The starting design is a nanobody (VHH) modelled against a bacterial ArsR family transcriptional regulator. It sits on a mostly helical patch of the target, with a few strand residues at the edge.

Target sequence: MDYENAAELLKIMGHPTRLRILMHLKNENKCVKNIWESLSLPQANVSQHLILMKNKGILNSERKGSQICYFLNNKSVMNILKYLEGGSDGLNP

Starting nanobody: QVQLVESGGGLVQAGGSLRLSCAASGFTVSKEAMYWYRQAPGKEREWVAAIDGRDGHTEYADSVKGRFTISRDNAKNTVYLQMNSLKPEDTAVYYCYVELDEEYWGQGTQVTVSA

In silico complex, binder last:
Amino acid sequence: MDYENAAELLKIMGHPTRLRILMHLKNENKCVKNIWESLSLPQANVSQHLILMKNKGILNSERKGSQICYFLNNKSVMNILKYLEGGSDGLNP
Amino acid sequence: QVQLVESGGGLVQAGGSLRLSCAASGFTVSKEAMYWYRQAPGKEREWVAAIDGRDGHTEYADSVKGRFTISRDNAKNTVYLQMNSLKPEDTAVYYCYVELDEEYWGQGTQVTVSA
């Protein structure tokens, strides 16, 4: 295991807003407007997290007209999200 | 050690332009997401613009889109914010920011736009 890369991945995922964004993207790509509207968060709040996660290799992006759309194609992240969604007893206090 | 040093702020009349610089050391700008934030008196710090150093992808807050341009010079390890068509509401301290092992902020540079 590359412990440095794995630790960075987990650190980036370990933010409540970033987790909410990832859960909205796990099954389909979405453009920036749809993401911040769906989460009821300011555009600036969402955009700063999207570009960080893209830079760190968690998300990819593509331009569709005047908008940027993001999608999740990192298998490790997808598996972690599935585990968290499944309600592991180890994650509840 | 990671450092961010902003410069280029000043007093300018509405409609004018300024270019801010953020000289980075201790990490490589071309590998990171780099950000500009600003904080007006009595307000919360707000995001302004970001650039993904890897491919040059940029994003902007709606309030500055079309007027501000973020860019980088990899040879100088420096990030820029070109601010055009400045308005009094752009008056703020502008901060350069990066998230690495922890969050790093510059000291800030004051931009004042007079009516």

Residues are numbered sequentially along each chain, not by an antibody scheme. All structures and outcomes here are computed predictions, and none has been measured in an experiment.

In the binder's CDR1, the K31 backbone hydrogen-bonds to target N55, E32 forms a salt bridge with target K56, A33 rests against target L52 and N55, and Y35 holds target Q48. In CDR2, D52 and D55 pair with target K54, A50 covers target I51, and H57 and E59 reach target Y70 on a strand. Framework residues Y37, W47, Y60 and D62 meet the target helix from Q43 to Q48. In CDR3, E99 pairs with target R18, and the D101 backbone bonds to target K11.

Each step adds binder mutations to the best design so far, called the reference.

Step 1 is D52->E + L100->R. Binder D52 forms a salt bridge with target K54 and both packs against and hydrogen-bonds to target N55, while L100 only grazes target K11. The pair is predicted to be severely damaging. No reliable pose emerges, so the new contacts are unknown. The longer glutamate may misplace the charge, but the mutations cannot be separated here.

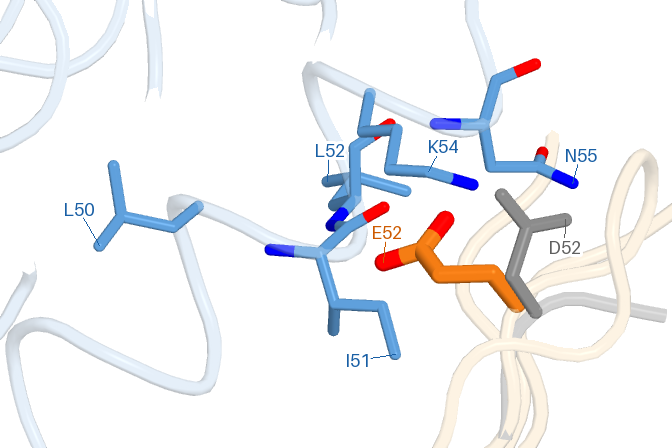
D52->E, laid onto the reference pose near target I51, K54 and N55, with the old side chain gray, the new one orange and target residues blue. The close-ups each come from a single predicted structure, whose polar contacts are dashed; some don't hold up in repeat predictions, and the text doesn't count them.

Step 2, I51->T + D52->Y, replaces the same aspartate along with binder I51, which has only marginal contact with the target's own I51. The calculation strongly disfavors it and cannot place the binder with confidence. Tyrosine probably costs the charge pairing with target K54 while crowding the helix.

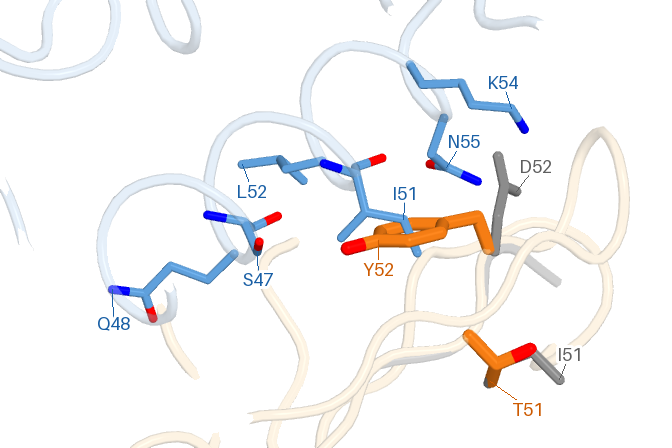
D52->Y + I51->T, laid onto the reference pose near target I51, K54 and N55.

Step 3 is E32->Q + D52->N + L100->W. The binder's two acids pair with target K56 and K54 respectively, and L100 lies at the fringe of target K11. The change is predicted to be very damaging, with no dependable pose. Amides keep roughly the shape of the acids without their charge, so lost attraction to the lysines is a plausible cause, though the tryptophan may contribute.

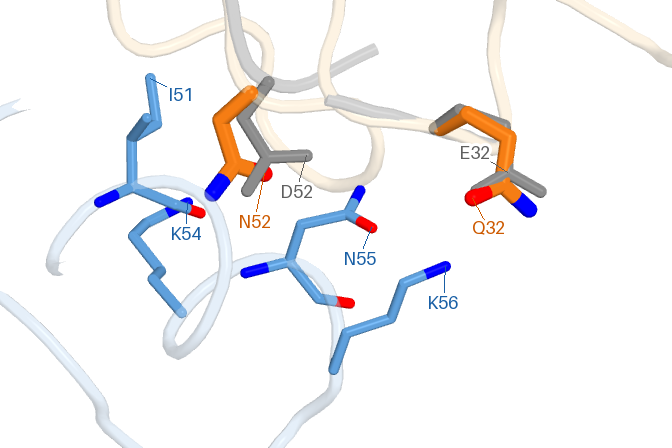
D52->N + E32->Q, laid onto the reference pose beside target K54, N55 and K56.

Step 4 is R54->M + H57->L + E59->M. Binder R54 bonds to the backbone of target N55. H57 lies against target K54 and I68 and bonds to target Y70, while E59 bonds to target S47 and Y70. The set is heavily disfavored, and its placement is uncertain. These hydrophobic replacements cannot maintain the hydrogen bonds, and they may offer too little packing in exchange.

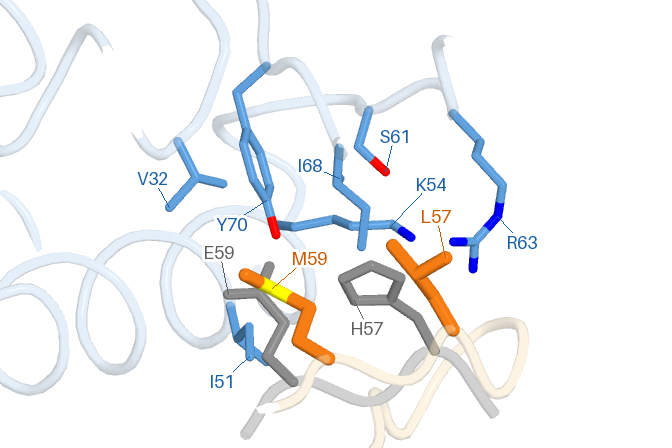
E59->M + H57->L, with target I51, K54, I68 and Y70.

Step 5, E32->D + D55->E, changes the binder's salt-bridge partners for target K56 and K54. It is predicted to be highly damaging and yields no trustworthy pose. Charge is conserved, which suggests that reach matters at one or both positions: a single methylene group can shift a carboxylate away from its lysine.

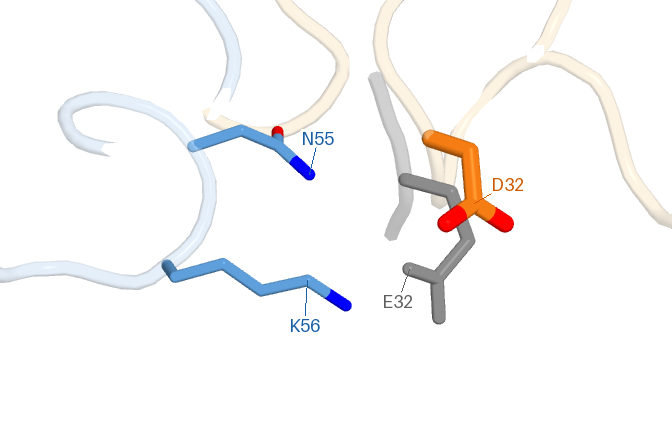
E32->D beside target N55 and K56.

Step 6 is A50->P + D52->Y + D101->L. Binder A50 touches target I51, D52 engages target K54 and N55, and the D101 backbone bonds to target K11. The calculation disfavors this by a wide margin, leaving the pose unresolved. Beyond the loss of the aspartates, proline may distort the strand leading into CDR2.

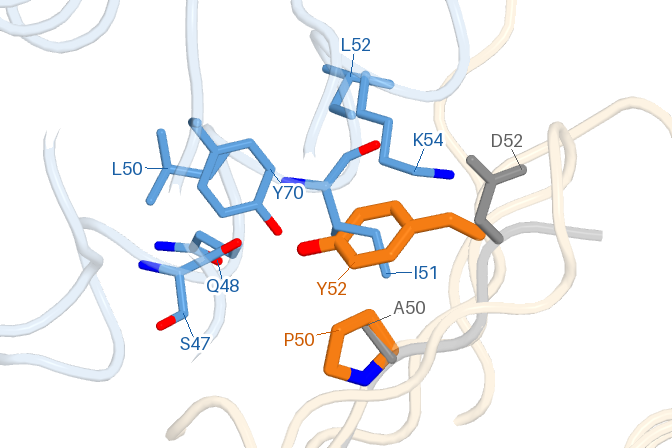
D52->Y + A50->P, laid onto the reference pose near target I51, K54 and Y70.

Step 7 is A33->V + H57->F. Binder A33 contacts target L52 and N55, and H57 contacts target K54 and I68 while bonding to target Y70. The pair is predicted to be advantageous and becomes the reference. Both new side chains keep the old packing and also reach target I51, and binder D62 settles against target Q43. The side-chain hydrogen bonds from binder positions 54, 57 and 59 disappear. Better burial of the target's hydrophobic I51 probably outweighs that loss, although neither mutation can be credited alone.

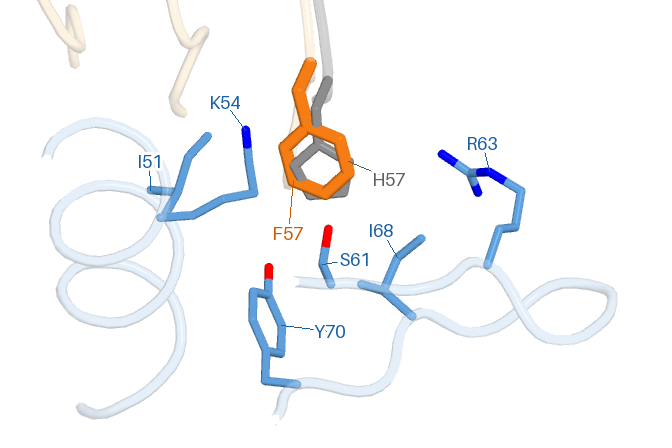
H57->F among target I51, K54, I68 and Y70.

Step 8, on the reference now carrying V33 and F57, is Y35->D + R54->Q + E59->A. Binder Y35 lies against target Q48 and bonds to its backbone. R54 now only brushes target N55, as E59 does target S47 and Y70. The variant is strongly disfavored, with no convincing pose. Tyrosine has the most contact to lose, so exchanging its ring for a short acid is a likely contributor.

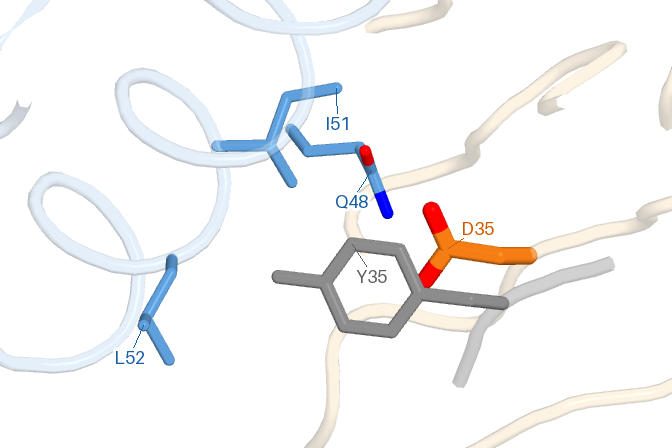
Y35->D near target Q48, I51 and L52.

Step 9 is E32->W + E59->Q. Binder E32 pairs with target K56, while E59 sits loosely by target S47 and Y70. The predicted damage is large, and the complex cannot be modelled with confidence. A bulky neutral ring cannot replace a salt bridge, which may explain much of the result.

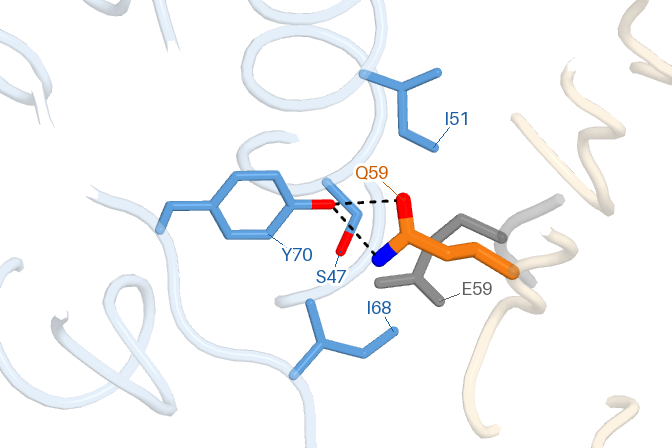
E59->Q with target S47, I51, I68 and Y70.

Step 10 is Y35->L + E59->N + L100->Y. Binder Y35 holds target Q48, E59 skims target S47 and Y70, and in this reference the L100 backbone bonds to target K11. The calculation disfavors the combination. L35 still contacts target Q48 but lacks the hydrogen bond, N59 meets target I68, and Y100 scarcely reaches target K11. The added packing apparently fails to repay the lost bonds.

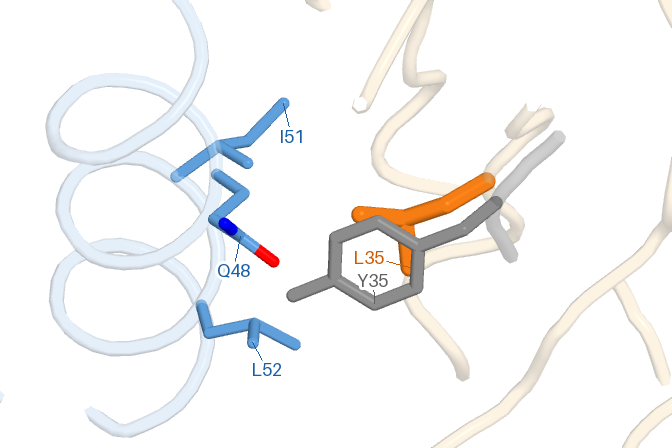
Y35->L near target Q48, I51 and L52.

Step 11 is V33->W + Y35->W + I51->Y. Binder V33 nestles among target I51, L52 and N55, Y35 meets target Q48, and binder I51 hardly contacts the target. The set is predicted to be severely damaging, and no clear pose results. So much aromatic bulk probably overfills the space against the helix.

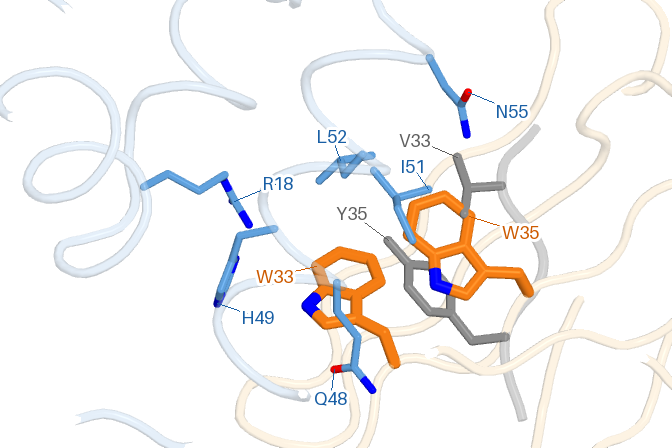
Y35->W + V33->W facing target Q48, I51, L52 and N55.

Step 12 is V33->I + R54->K + D101->N. Binder V33 fits against target I51, L52 and N55, R54 grazes target N55, and D101 bonds through its backbone to target K11. The variant is sharply disfavored and has no reliable pose. The contacts do not explain so large a cost for such conservative mutations, though isoleucine might already be too big at position 33.

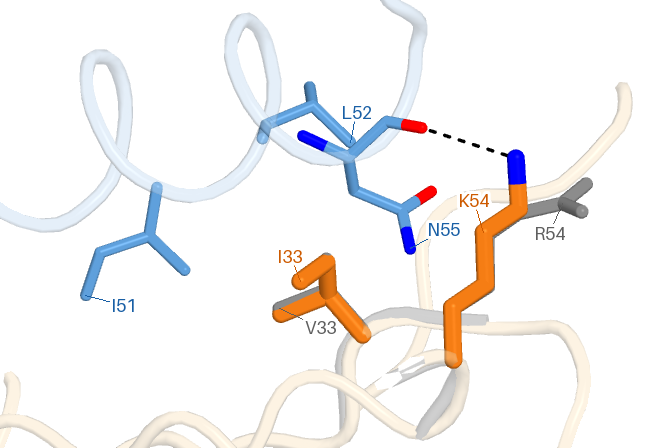
V33->I + R54->K with target I51, L52 and N55.

Step 13, R54->F + L100->F, replaces one binder residue lightly touching target N55 and another whose backbone bonds to target K11. It is predicted to be damaging. F54 finds no lasting contact and F100 only skirts target K11, although binder E59 gains packing with target I51 and bonds again to target Y70. Neither ring seems to find a hydrophobic surface to cover.

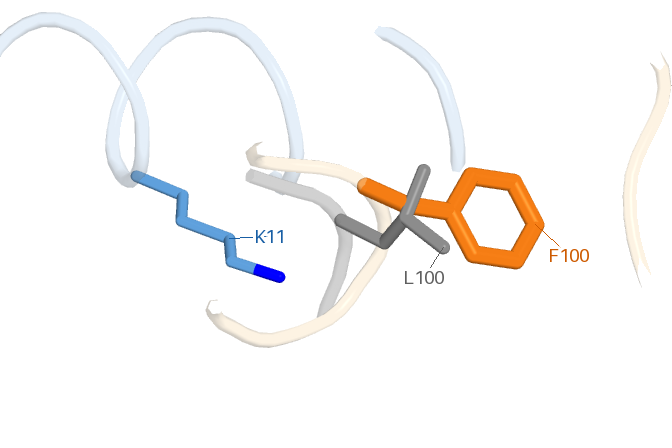
L100->F beside target K11.

Step 14 is D52->E + D101->A. In this reference, binder D52 touches target I51 as well as engaging target K54 and N55, and the D101 backbone bonds to target K11. The calculation strongly disfavors the pair. A101 keeps its backbone bond. E52 keeps the salt bridge but loses the hydrogen bond to target N55, and binder F57 loses contact with target K54. The implication is that charge alone is insufficient at position 52, where extra length may disturb the local fit.

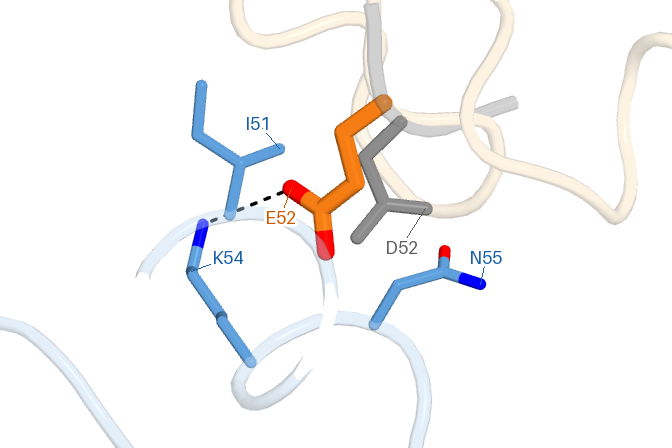
D52->E with target I51, K54 and N55.

Step 15, D52->N + D101->S, revisits those binder residues and their contacts with target I51, K54, N55 and K11. It is predicted to be damaging, though less so than step 14. N52 retains the hydrogen bond to target N55 but gives up the salt bridge. S101 loses the bond to target K11, F57 again leaves target K54, and binder R54 gains packing against target N55. Together, these steps suggest that aspartate suits position 52 by combining short reach with negative charge.

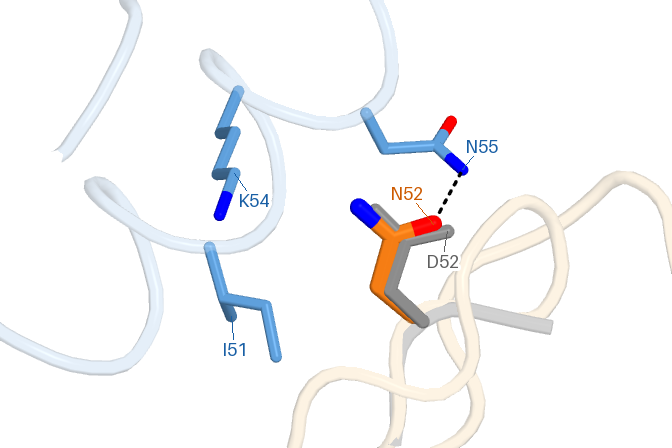
D52->N with target I51, K54 and N55.

Step 16 is F57->I + L100->R + D101->E. Binder F57 covers target I51, K54 and I68, and the backbones of L100 and D101 bond to target K11. The set is favored by the calculation and becomes the reference. I57 contacts only target K54, R100 has no stable target partner, and E101 preserves the backbone bond. Binder E59 now lies against target I51 and bonds to target Y70. A smaller residue at 57 may help E59 settle, but those contacts also appear in the disfavored step 13, so they do not fully explain the gain. The presence of R100 here also points toward D52->E as the problem in step 1.

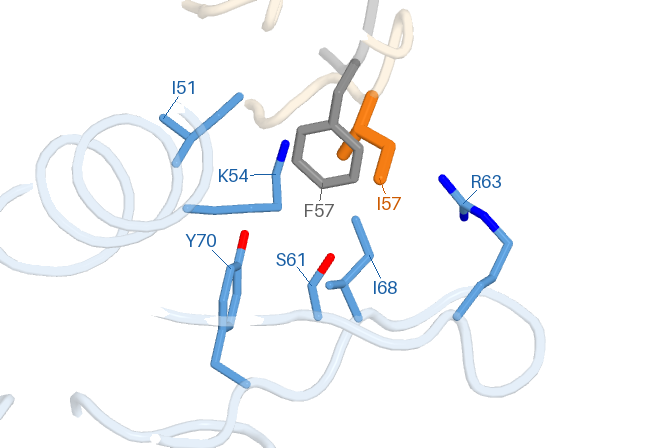
F57->I among target I51, K54, I68 and Y70.

Step 17, on the reference carrying V33, I57, R100 and E101, is Y35->S + A50->V + E59->Q. Binder Y35 holds target Q48, A50 and E59 touch target I51, and E59 bonds to target Y70. The calculation disfavors the change. S35 hydrogen-bonds to target Q48 without packing against it. V50 and Q59 still touch target I51, and R54 gains contact with target N55, but the bond to target Y70 is gone. In the binder framework, Y37 loses its bond and W47 its packing with target Q48, and Y60 loses its bond to target Q43. The mutations may tilt the framework away from the helix.

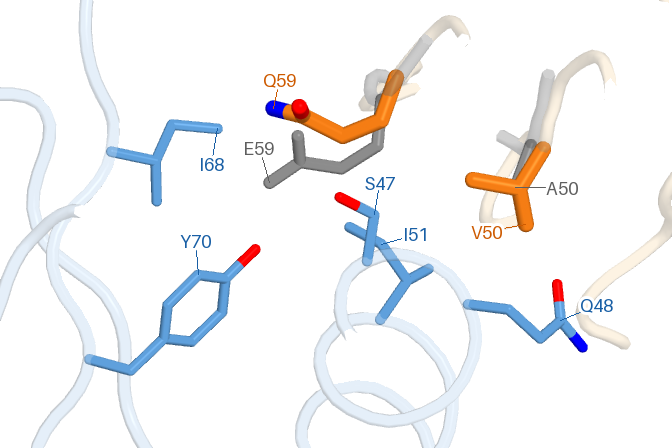
E59->Q + A50->V near target S47, Q48, I51 and Y70.

The best design overall is the one from step 16, which differs from the start by A33->V + H57->I + L100->R + D101->E. The calculation favors it greatly over the starting nanobody, although confidence in its predicted interface is only moderate.

Final sequence: QVQLVESGGGLVQAGGSLRLSCAASGFTVSKEVMYWYRQAPGKEREWVAAIDGRDGITEYADSVKGRFTISRDNAKNTVYLQMNSLKPEDTAVYYCYVEREEEYWGQGTQVTVSA

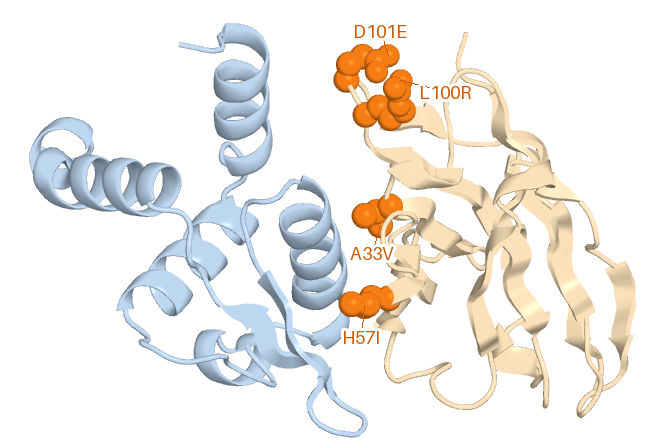
The whole final complex, with the target pale blue, the binder pale orange and the side chains that differ from the start shown as orange spheres.

Against this target, the predictions favor a binder that covers target I51 with modest hydrophobic side chains and meets the basic residues with well-placed acids. Binder D52 and D55 serve target K54, E32 serves target K56, and E99, which is never varied, serves target R18. Aspartate at 52 has the most support, since every variant with glutamate, asparagine or tyrosine there is disfavored, though always alongside other mutations.

For packing, the favored binder combination is valine at 33, alanine at 50 and isoleucine at 57, with tyrosine at 35 against target Q48 and glutamate at 59 reaching target Y70. The framework contacts along target Q43 to Q48 appear worth preserving. Binder positions 100 and 101 meet the target mainly through the backbone, and they accept arginine and glutamate together. The predictions argue against neutralizing or resizing the acids facing target K54 and K56, replacing binder Y35, forcing large rings against the helix at binder positions 33 and 52, and adding aromatics at the binder's peripheral positions 54 and 100.